Protein C10, from Endopterygota, offers a binder a chemically mixed site. Its helices expose leucine, valine and methionine side chains beside lysines and polar amides, and its N-terminal segment is a loop. A nanobody must cover the nonpolar surface without stranding the polar groups around it.

Target sequence: MSYLTNFTNETGKSILVDILKTINLAENSQKITEAKAIAGKEMIAMMQYVFPIVMQIQIDVIKNYGFAANREGLC

Starting nanobody: QVQLVESGGGLVQAGGSLRLSCVVSGSVPDFYFMGWYRQAPGKQRELVAAILPFGLTLYVDSVKGRFTISKDNAKKTVYLQMNSLKPEDTADYFCNLLWYSDDIVDVWGQGTQVTVSS

Predicted complex (target, then binder):
Amino acid sequence: MSYLTNFTNETGKSILVDILKTINLAENSQKITEAKAIAGKEMIAMMQYVFPIVMQIQIDVIKNYGFAANREGLC
Amino acid sequence: QVQLVESGGGLVQAGGSLRLSCVVSGSVPDFYFMGWYRQAPGKQRELVAAILPFGLTLYVDSVKGRFTISKDNAKKTVYLQMNSLKPEDTADYFCNLLWYSDDIVDVWGQGTQVTVSS
């Protein structure tokens, strides 16, 4: 799945950096660690328990950057 | 001690295609991002495409529909398939790894030149 935005060099790297920082916030890191503990090493369980948490973080950050760029740049 | 080696650049006519490769050596954490950036003479380095955990991909608008980023985990290699190349795509292309370990860590390759003649 691809999320496409109209962004500059600074915005592009900033999105990636913000996703990483968000994944590593204490609240999210704890959720991900707990999900990994439930999933163990099994791929299907990783897709069931870990994937939704990580994907939602990625989508939320990307949407915030896209929304901010639209407000500033497109009117 | 993570290292990135890019290859696949060269001279190509407008409308042509190239496939860039970036081989990763060393150990990386569970969650890391790989991306391709480019830098034309006199310009800032800019993100072209990135691949995130679980297969999410991002592209800048100027390459959307023409470039495809992909990854082969068995070969520890990320690819950039560049189709319908334009003179404006002329730049040094750099592979980047990005992850978190106490702070943001990014690793760059040395780059591979892509030149698109009209």

Residues are numbered sequentially along each chain, without an antibody numbering scheme. All structures and binding effects described here are computed, not measured.

## Trial 1: position 56

With leucine 56 to methionine in CDR2, the predicted interaction keeps about the strength of the starting design, which remains the running best. Both side chains lie against target Met55 and Gln58. The longer methionine also reaches target Ile62, with no evident benefit.

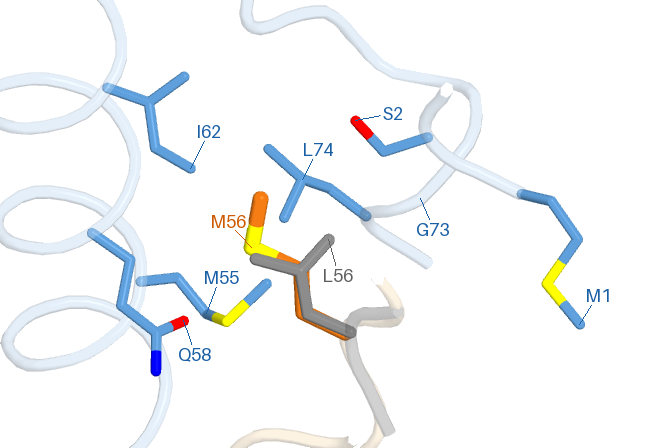
Leucine 56 to methionine near target Met55, Gln58 and Ile62, with the old side chain gray, the new orange and the target blue. Dashes in these pictures mark polar contacts in a single prediction; the description keeps to bonds found in a majority of the models.

## Trial 2: positions 55 and 56

After glycine 55 to phenylalanine and leucine 56 to methionine, predicted binding is about the same, and neither is kept. Methionine preserves the contacts with target Met55 and Gln58, while the ring, like the glycine before it, finds no lasting partner.

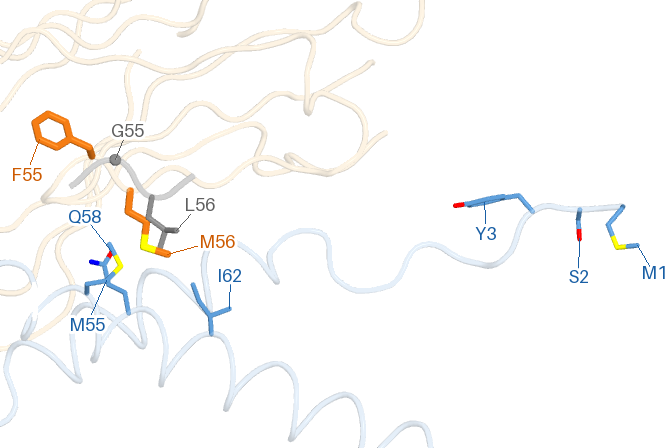
Glycine 55 to phenylalanine and leucine 56 to methionine, with target Ser2, Met55 and Gln58.

## Trial 3: positions 55 and 106

Glycine 55 to asparagine, together with aspartate 106 to glutamate in CDR3, improves predicted binding, and both are carried forward. Asparagine only grazes target Ser2, and glutamate preserves the salt bridge to target Lys13. Its extra methylene may ease that pairing, but neither change is tested alone.

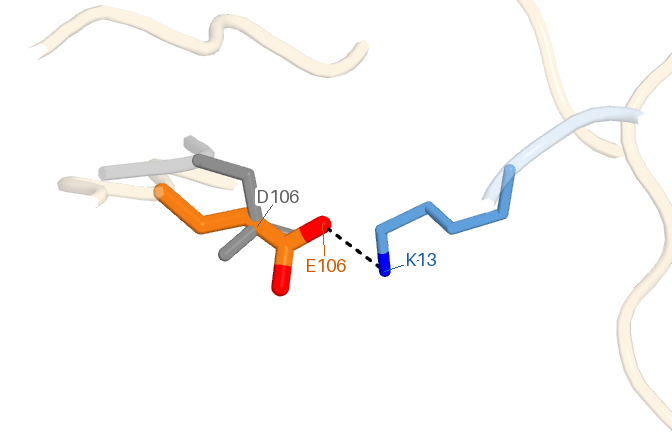
Aspartate 106 to glutamate beside target Lys13.

## Trial 4: positions 52 and 104

If leucine 52 to tyrosine and isoleucine 104 to phenylalanine are made, binding is expected to be far poorer. In the running best, the leucine meets target Leu16 and Gln58, and the isoleucine meets target Val17, Leu20 and Lys21. The variant cannot be placed reliably, so crowding by either ring is only a conjecture.

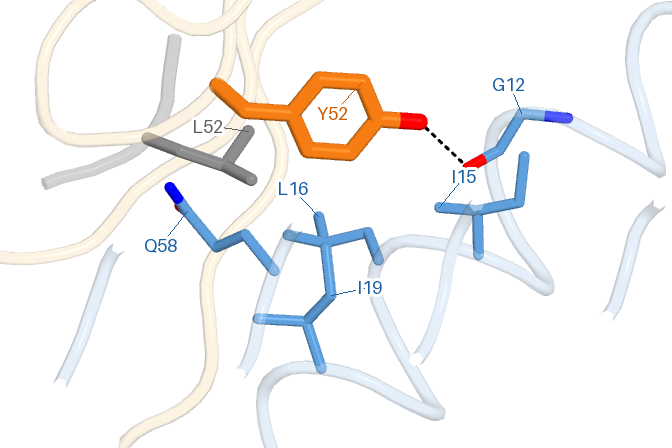
Leucine 52 to tyrosine among target Leu16, Ile19 and Gln58.

## Trial 5: position 106

Consider glutamate 106 to valine, which greatly weakens predicted binding. No dependable bound arrangement emerges. Valine cannot form the salt bridge to target Lys13 that both aspartate and glutamate make, which suggests that the negative charge matters here.

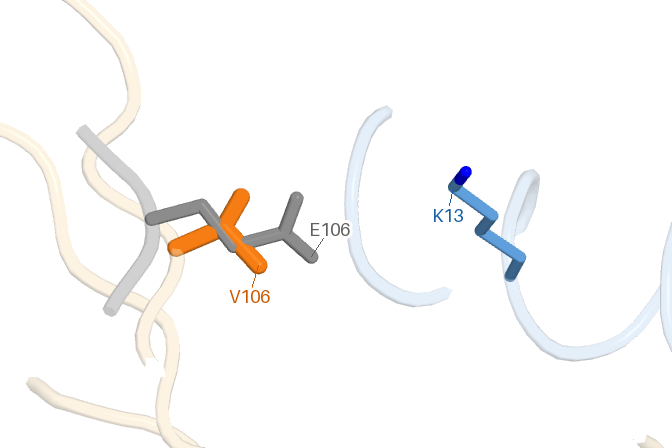
Glutamate 106 to valine beside target Lys13.

## Trial 6: position 59

Tyrosine 59 to glycine in CDR2 appears favorable to modelled binding and joins the running best. The tyrosine rests against target Leu4, whereas glycine forms a main-chain hydrogen bond with the backbone of target Ser2. Removing the ring may let the target's N-terminal loop settle closer.

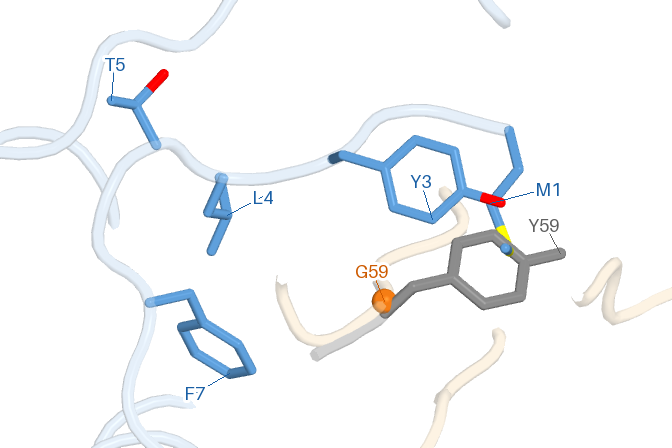
Tyrosine 59 to glycine, with target Tyr3, Leu4 and Phe7.

## Trial 7: positions 54 and 100

With phenylalanine 54 to valine and tyrosine 100 to tryptophan, the predicted interaction loses much of its strength. The original phenylalanine in CDR2 nestles among target Met47, Val50, Phe51 and Val54, and the tyrosine in CDR3 contacts target Asn24. Valine probably underfills that hydrophobic patch, but the variant's placement is uncertain and tryptophan may share responsibility.

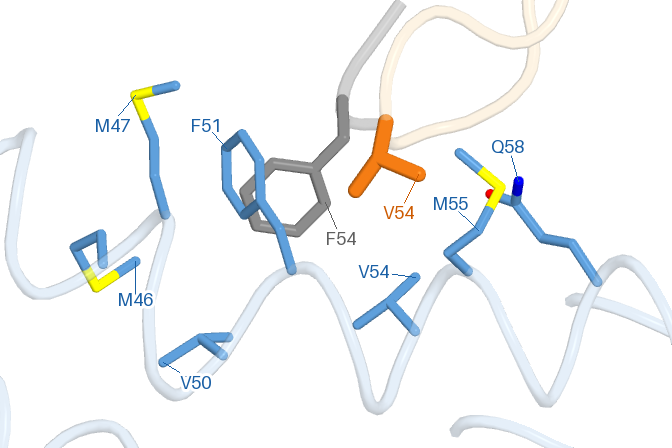
Phenylalanine 54 to valine among target Met47, Val50, Phe51 and Val54.

## Trial 8: position 56

After leucine 56 to isoleucine, predicted binding is weaker. Contact with target Met55 survives, but that with target Gln58 is lost. Since leucine and methionine both reach the glutamine, branching next to the backbone seems to suit this position poorly.

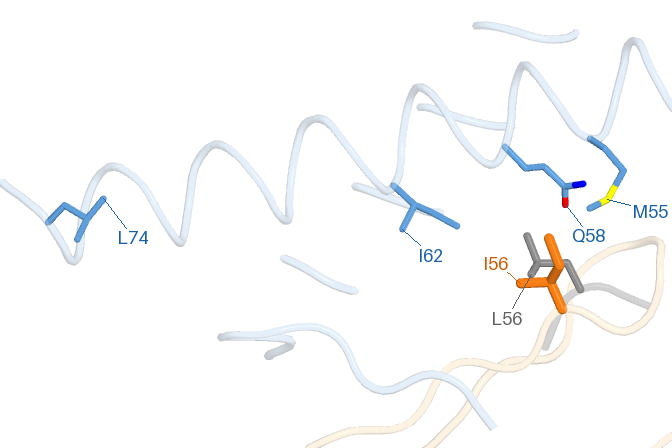
Leucine 56 to isoleucine near target Met55 and Gln58.

## Trial 9: positions 55 and 59

Asparagine 55 to threonine, combined with glycine 59 to lysine, sharply worsens predicted binding. Neither new residue holds the target. The hydrogen bond to target Ser2 disappears, and framework Leu47 and Val60 part from target Phe7. The long lysine may displace the loop, although its effect is not isolated.

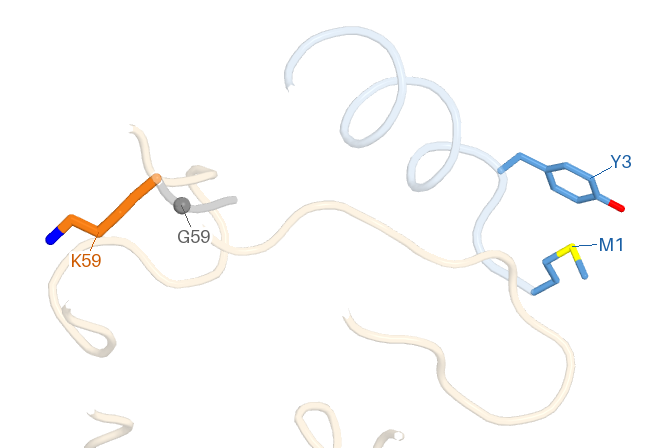
Glycine 59 to lysine near target Met1 and Tyr3.

## Trial 10: position 100

If tyrosine 100 to serine is made, binding is expected to be poorer. Serine touches target Leu20 and hydrogen-bonds to Asn24, against which the ring lies in the running best. However, binder Ile104 loses target Lys21, and binder Leu47 loses target Leu16. The hydrogen bond apparently cannot replace the ring's bulk.

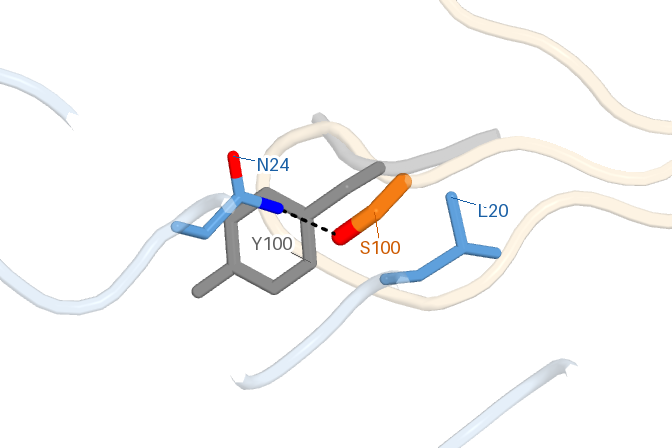
Tyrosine 100 to serine beside target Leu20 and Asn24.

## Trial 11: positions 59 and 100

Take next glycine 59 to leucine with tyrosine 100 to leucine, a pair that weakens predicted binding. Binder Leu59 gives up the bond to target Ser2 and merely brushes Phe7. Binder Leu100 keeps target Asn24 and adds Leu20, yet binder Ile104 again loses target Lys21. Either change could be responsible.

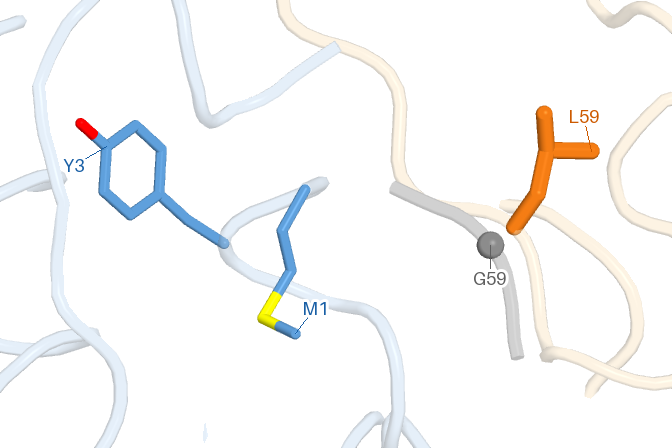
Glycine 59 to leucine near target Met1 and Tyr3.

## Trial 12: position 100

Tyrosine 100 to aspartate appears unfavorable to modelled binding. Aspartate stays against target Asn24 and adds a hydrogen bond to it, while binder Leu47 slips from target Leu16. As with serine, a small polar group seems a poor substitute for the aromatic surface.

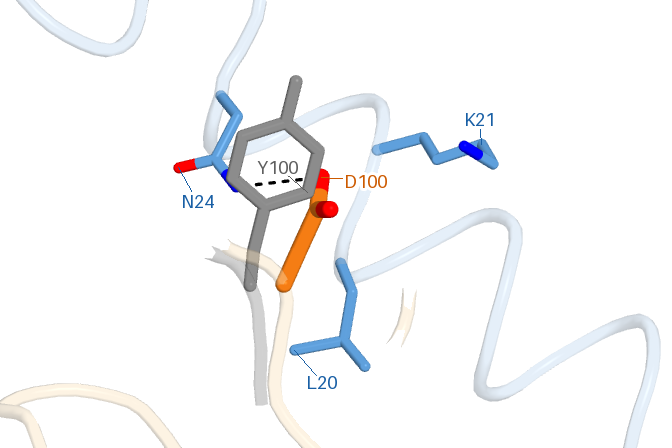
Tyrosine 100 to aspartate, with target Leu20, Lys21 and Asn24.

## Trial 13: position 104

With isoleucine 104 to serine, the predicted interaction loses strength against the running best. Isoleucine covers target Val17, Leu20 and Lys21, and serine holds none of them. The likely cost is lost nonpolar contact, to which even a lysine can contribute through its methylenes.

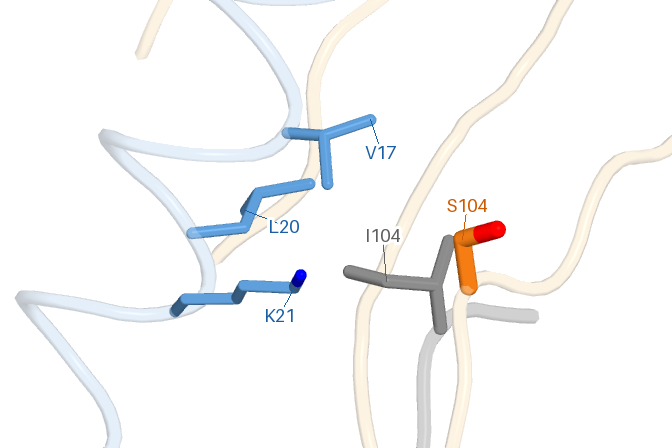
Isoleucine 104 to serine facing target Val17, Leu20 and Lys21.

## Trial 14: positions 52 and 55

After leucine 52 to valine and asparagine 55 to threonine, predicted binding is weaker. Valine scarcely reaches the leucine's partners, target Leu16 and Gln58, and threonine only skims target Met1. CDR2 gains other contacts, but binder Phe54 loses target Val50. Valine may be too short, though threonine could also contribute.

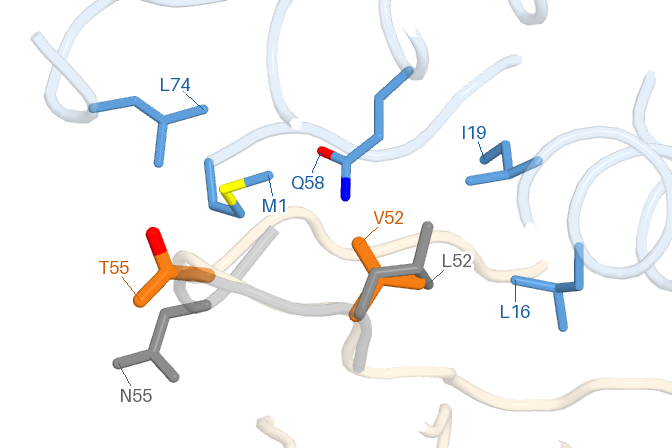
Leucine 52 to valine and asparagine 55 to threonine, with target Met1, Leu16 and Gln58.

## Trial 15: position 33

Phenylalanine 33 to isoleucine in CDR1 greatly improves predicted binding and is carried forward. Isoleucine retains target Leu16 and Leu20 but releases Ile19. Meanwhile binder Pro53 comes against target Gln58, hydrogen-bonding through its backbone, and binder Tyr100 gains target Lys21. The smaller side chain plausibly lets neighboring loops seat more closely.

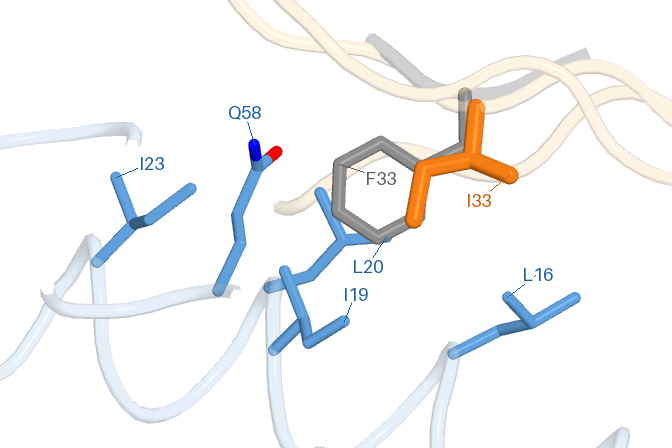
Phenylalanine 33 to isoleucine, with target Leu16, Ile19, Leu20 and Gln58.

## Trial 16: positions 54 and 59

If phenylalanine 54 to aspartate and glycine 59 to arginine are made, binding is expected to be far poorer. Aspartate touches target Phe51 and Met55 and hydrogen-bonds to Gln58, but abandons Met47, Val50 and Val54. Arginine trades the bond to target Ser2 for glancing loop contacts, and binder Pro53 loses target Gln58. Charge in a hydrophobic patch and bulk at the loop may both be costly.

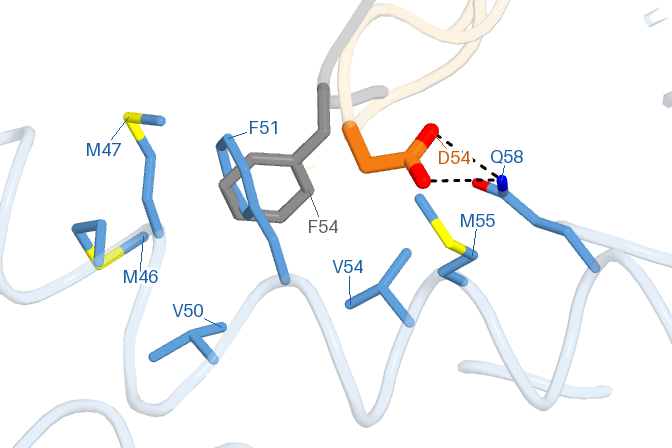
Phenylalanine 54 to aspartate near target Val50, Phe51, Met55 and Gln58.

## Trial 17: positions 33 and 101

Consider isoleucine 33 to phenylalanine with serine 101 to aspartate, which greatly weakens predicted binding. The ring regains target Ile19, but binder Pro53 no longer lies against target Gln58, nor binder Tyr100 against target Lys21. Position 101 has no persistent partner in either form. Given trial 15, the restored ring is the likelier cause.

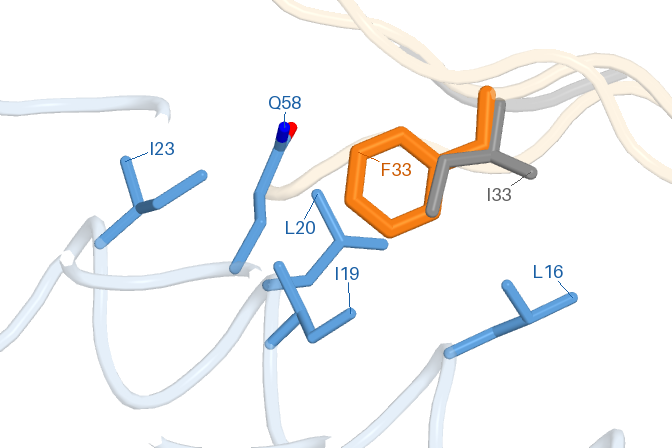
Isoleucine 33 to phenylalanine, with target Leu16, Ile19, Leu20 and Gln58.

## Trial 18: position 59

Glycine 59 to serine appears largely inconsequential for modelled binding, and glycine stays. Serine lacks the hydrogen bond to target Ser2 and only lightly meets Leu4. Small size may therefore matter more here than that particular bond.

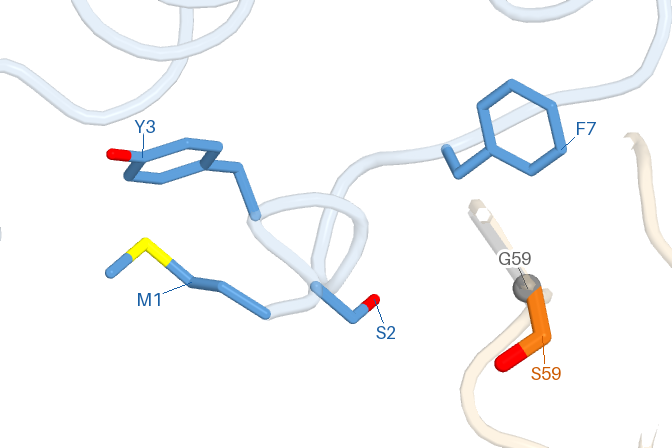
Glycine 59 to serine near target Ser2, Tyr3 and Phe7.

## What the target asks of a binder

The best design overall comes from trial 15. It carries Ile33, Asn55, Gly59 and Glu106, and is predicted to bind far better than the starting nanobody.

Final sequence: QVQLVESGGGLVQAGGSLRLSCVVSGSVPDFYIMGWYRQAPGKQRELVAAILPFNLTLGVDSVKGRFTISKDNAKKTVYLQMNSLKPEDTADYFCNLLWYSDDIVEVWGQGTQVTVSS

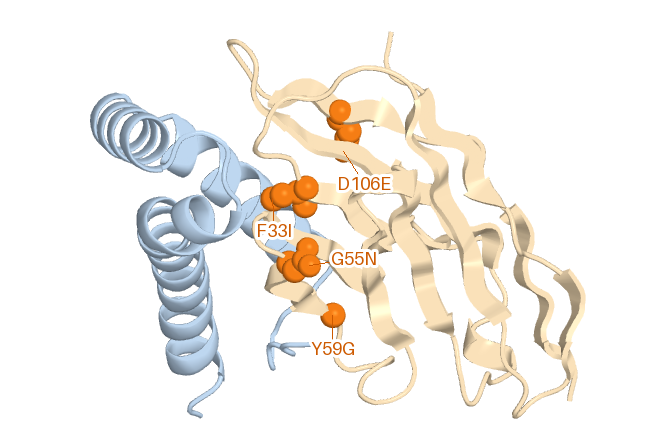
The final complex, with the target pale blue, the binder pale orange and the side chains that differ from the start as orange spheres.

The predictions favor well-fitted nonpolar side chains against the helices: isoleucine rather than phenylalanine at binder position 33, on target Leu16 and Leu20; isoleucine at 104, on target Val17, Leu20 and Lys21; and leucine or methionine at 56, on target Met55 and Gln58. Binder Leu52 and Phe54 also seem worth retaining, although they are only ever changed alongside other residues.

Around this core, the predictions favor an acid at binder position 106 for target Lys13, tyrosine at 100 against target Lys21 and Asn24, and glycine or serine at 59 beside the N-terminal loop. The salt bridge from binder Asp30 to target Lys36 is present in both starting and final designs but is untested. The changes to avoid are removing the charge at 106, placing isoleucine at 56, adding bulk at 33 or probably 59, and exchanging the large side chains at 100 and 104 for small polar ones.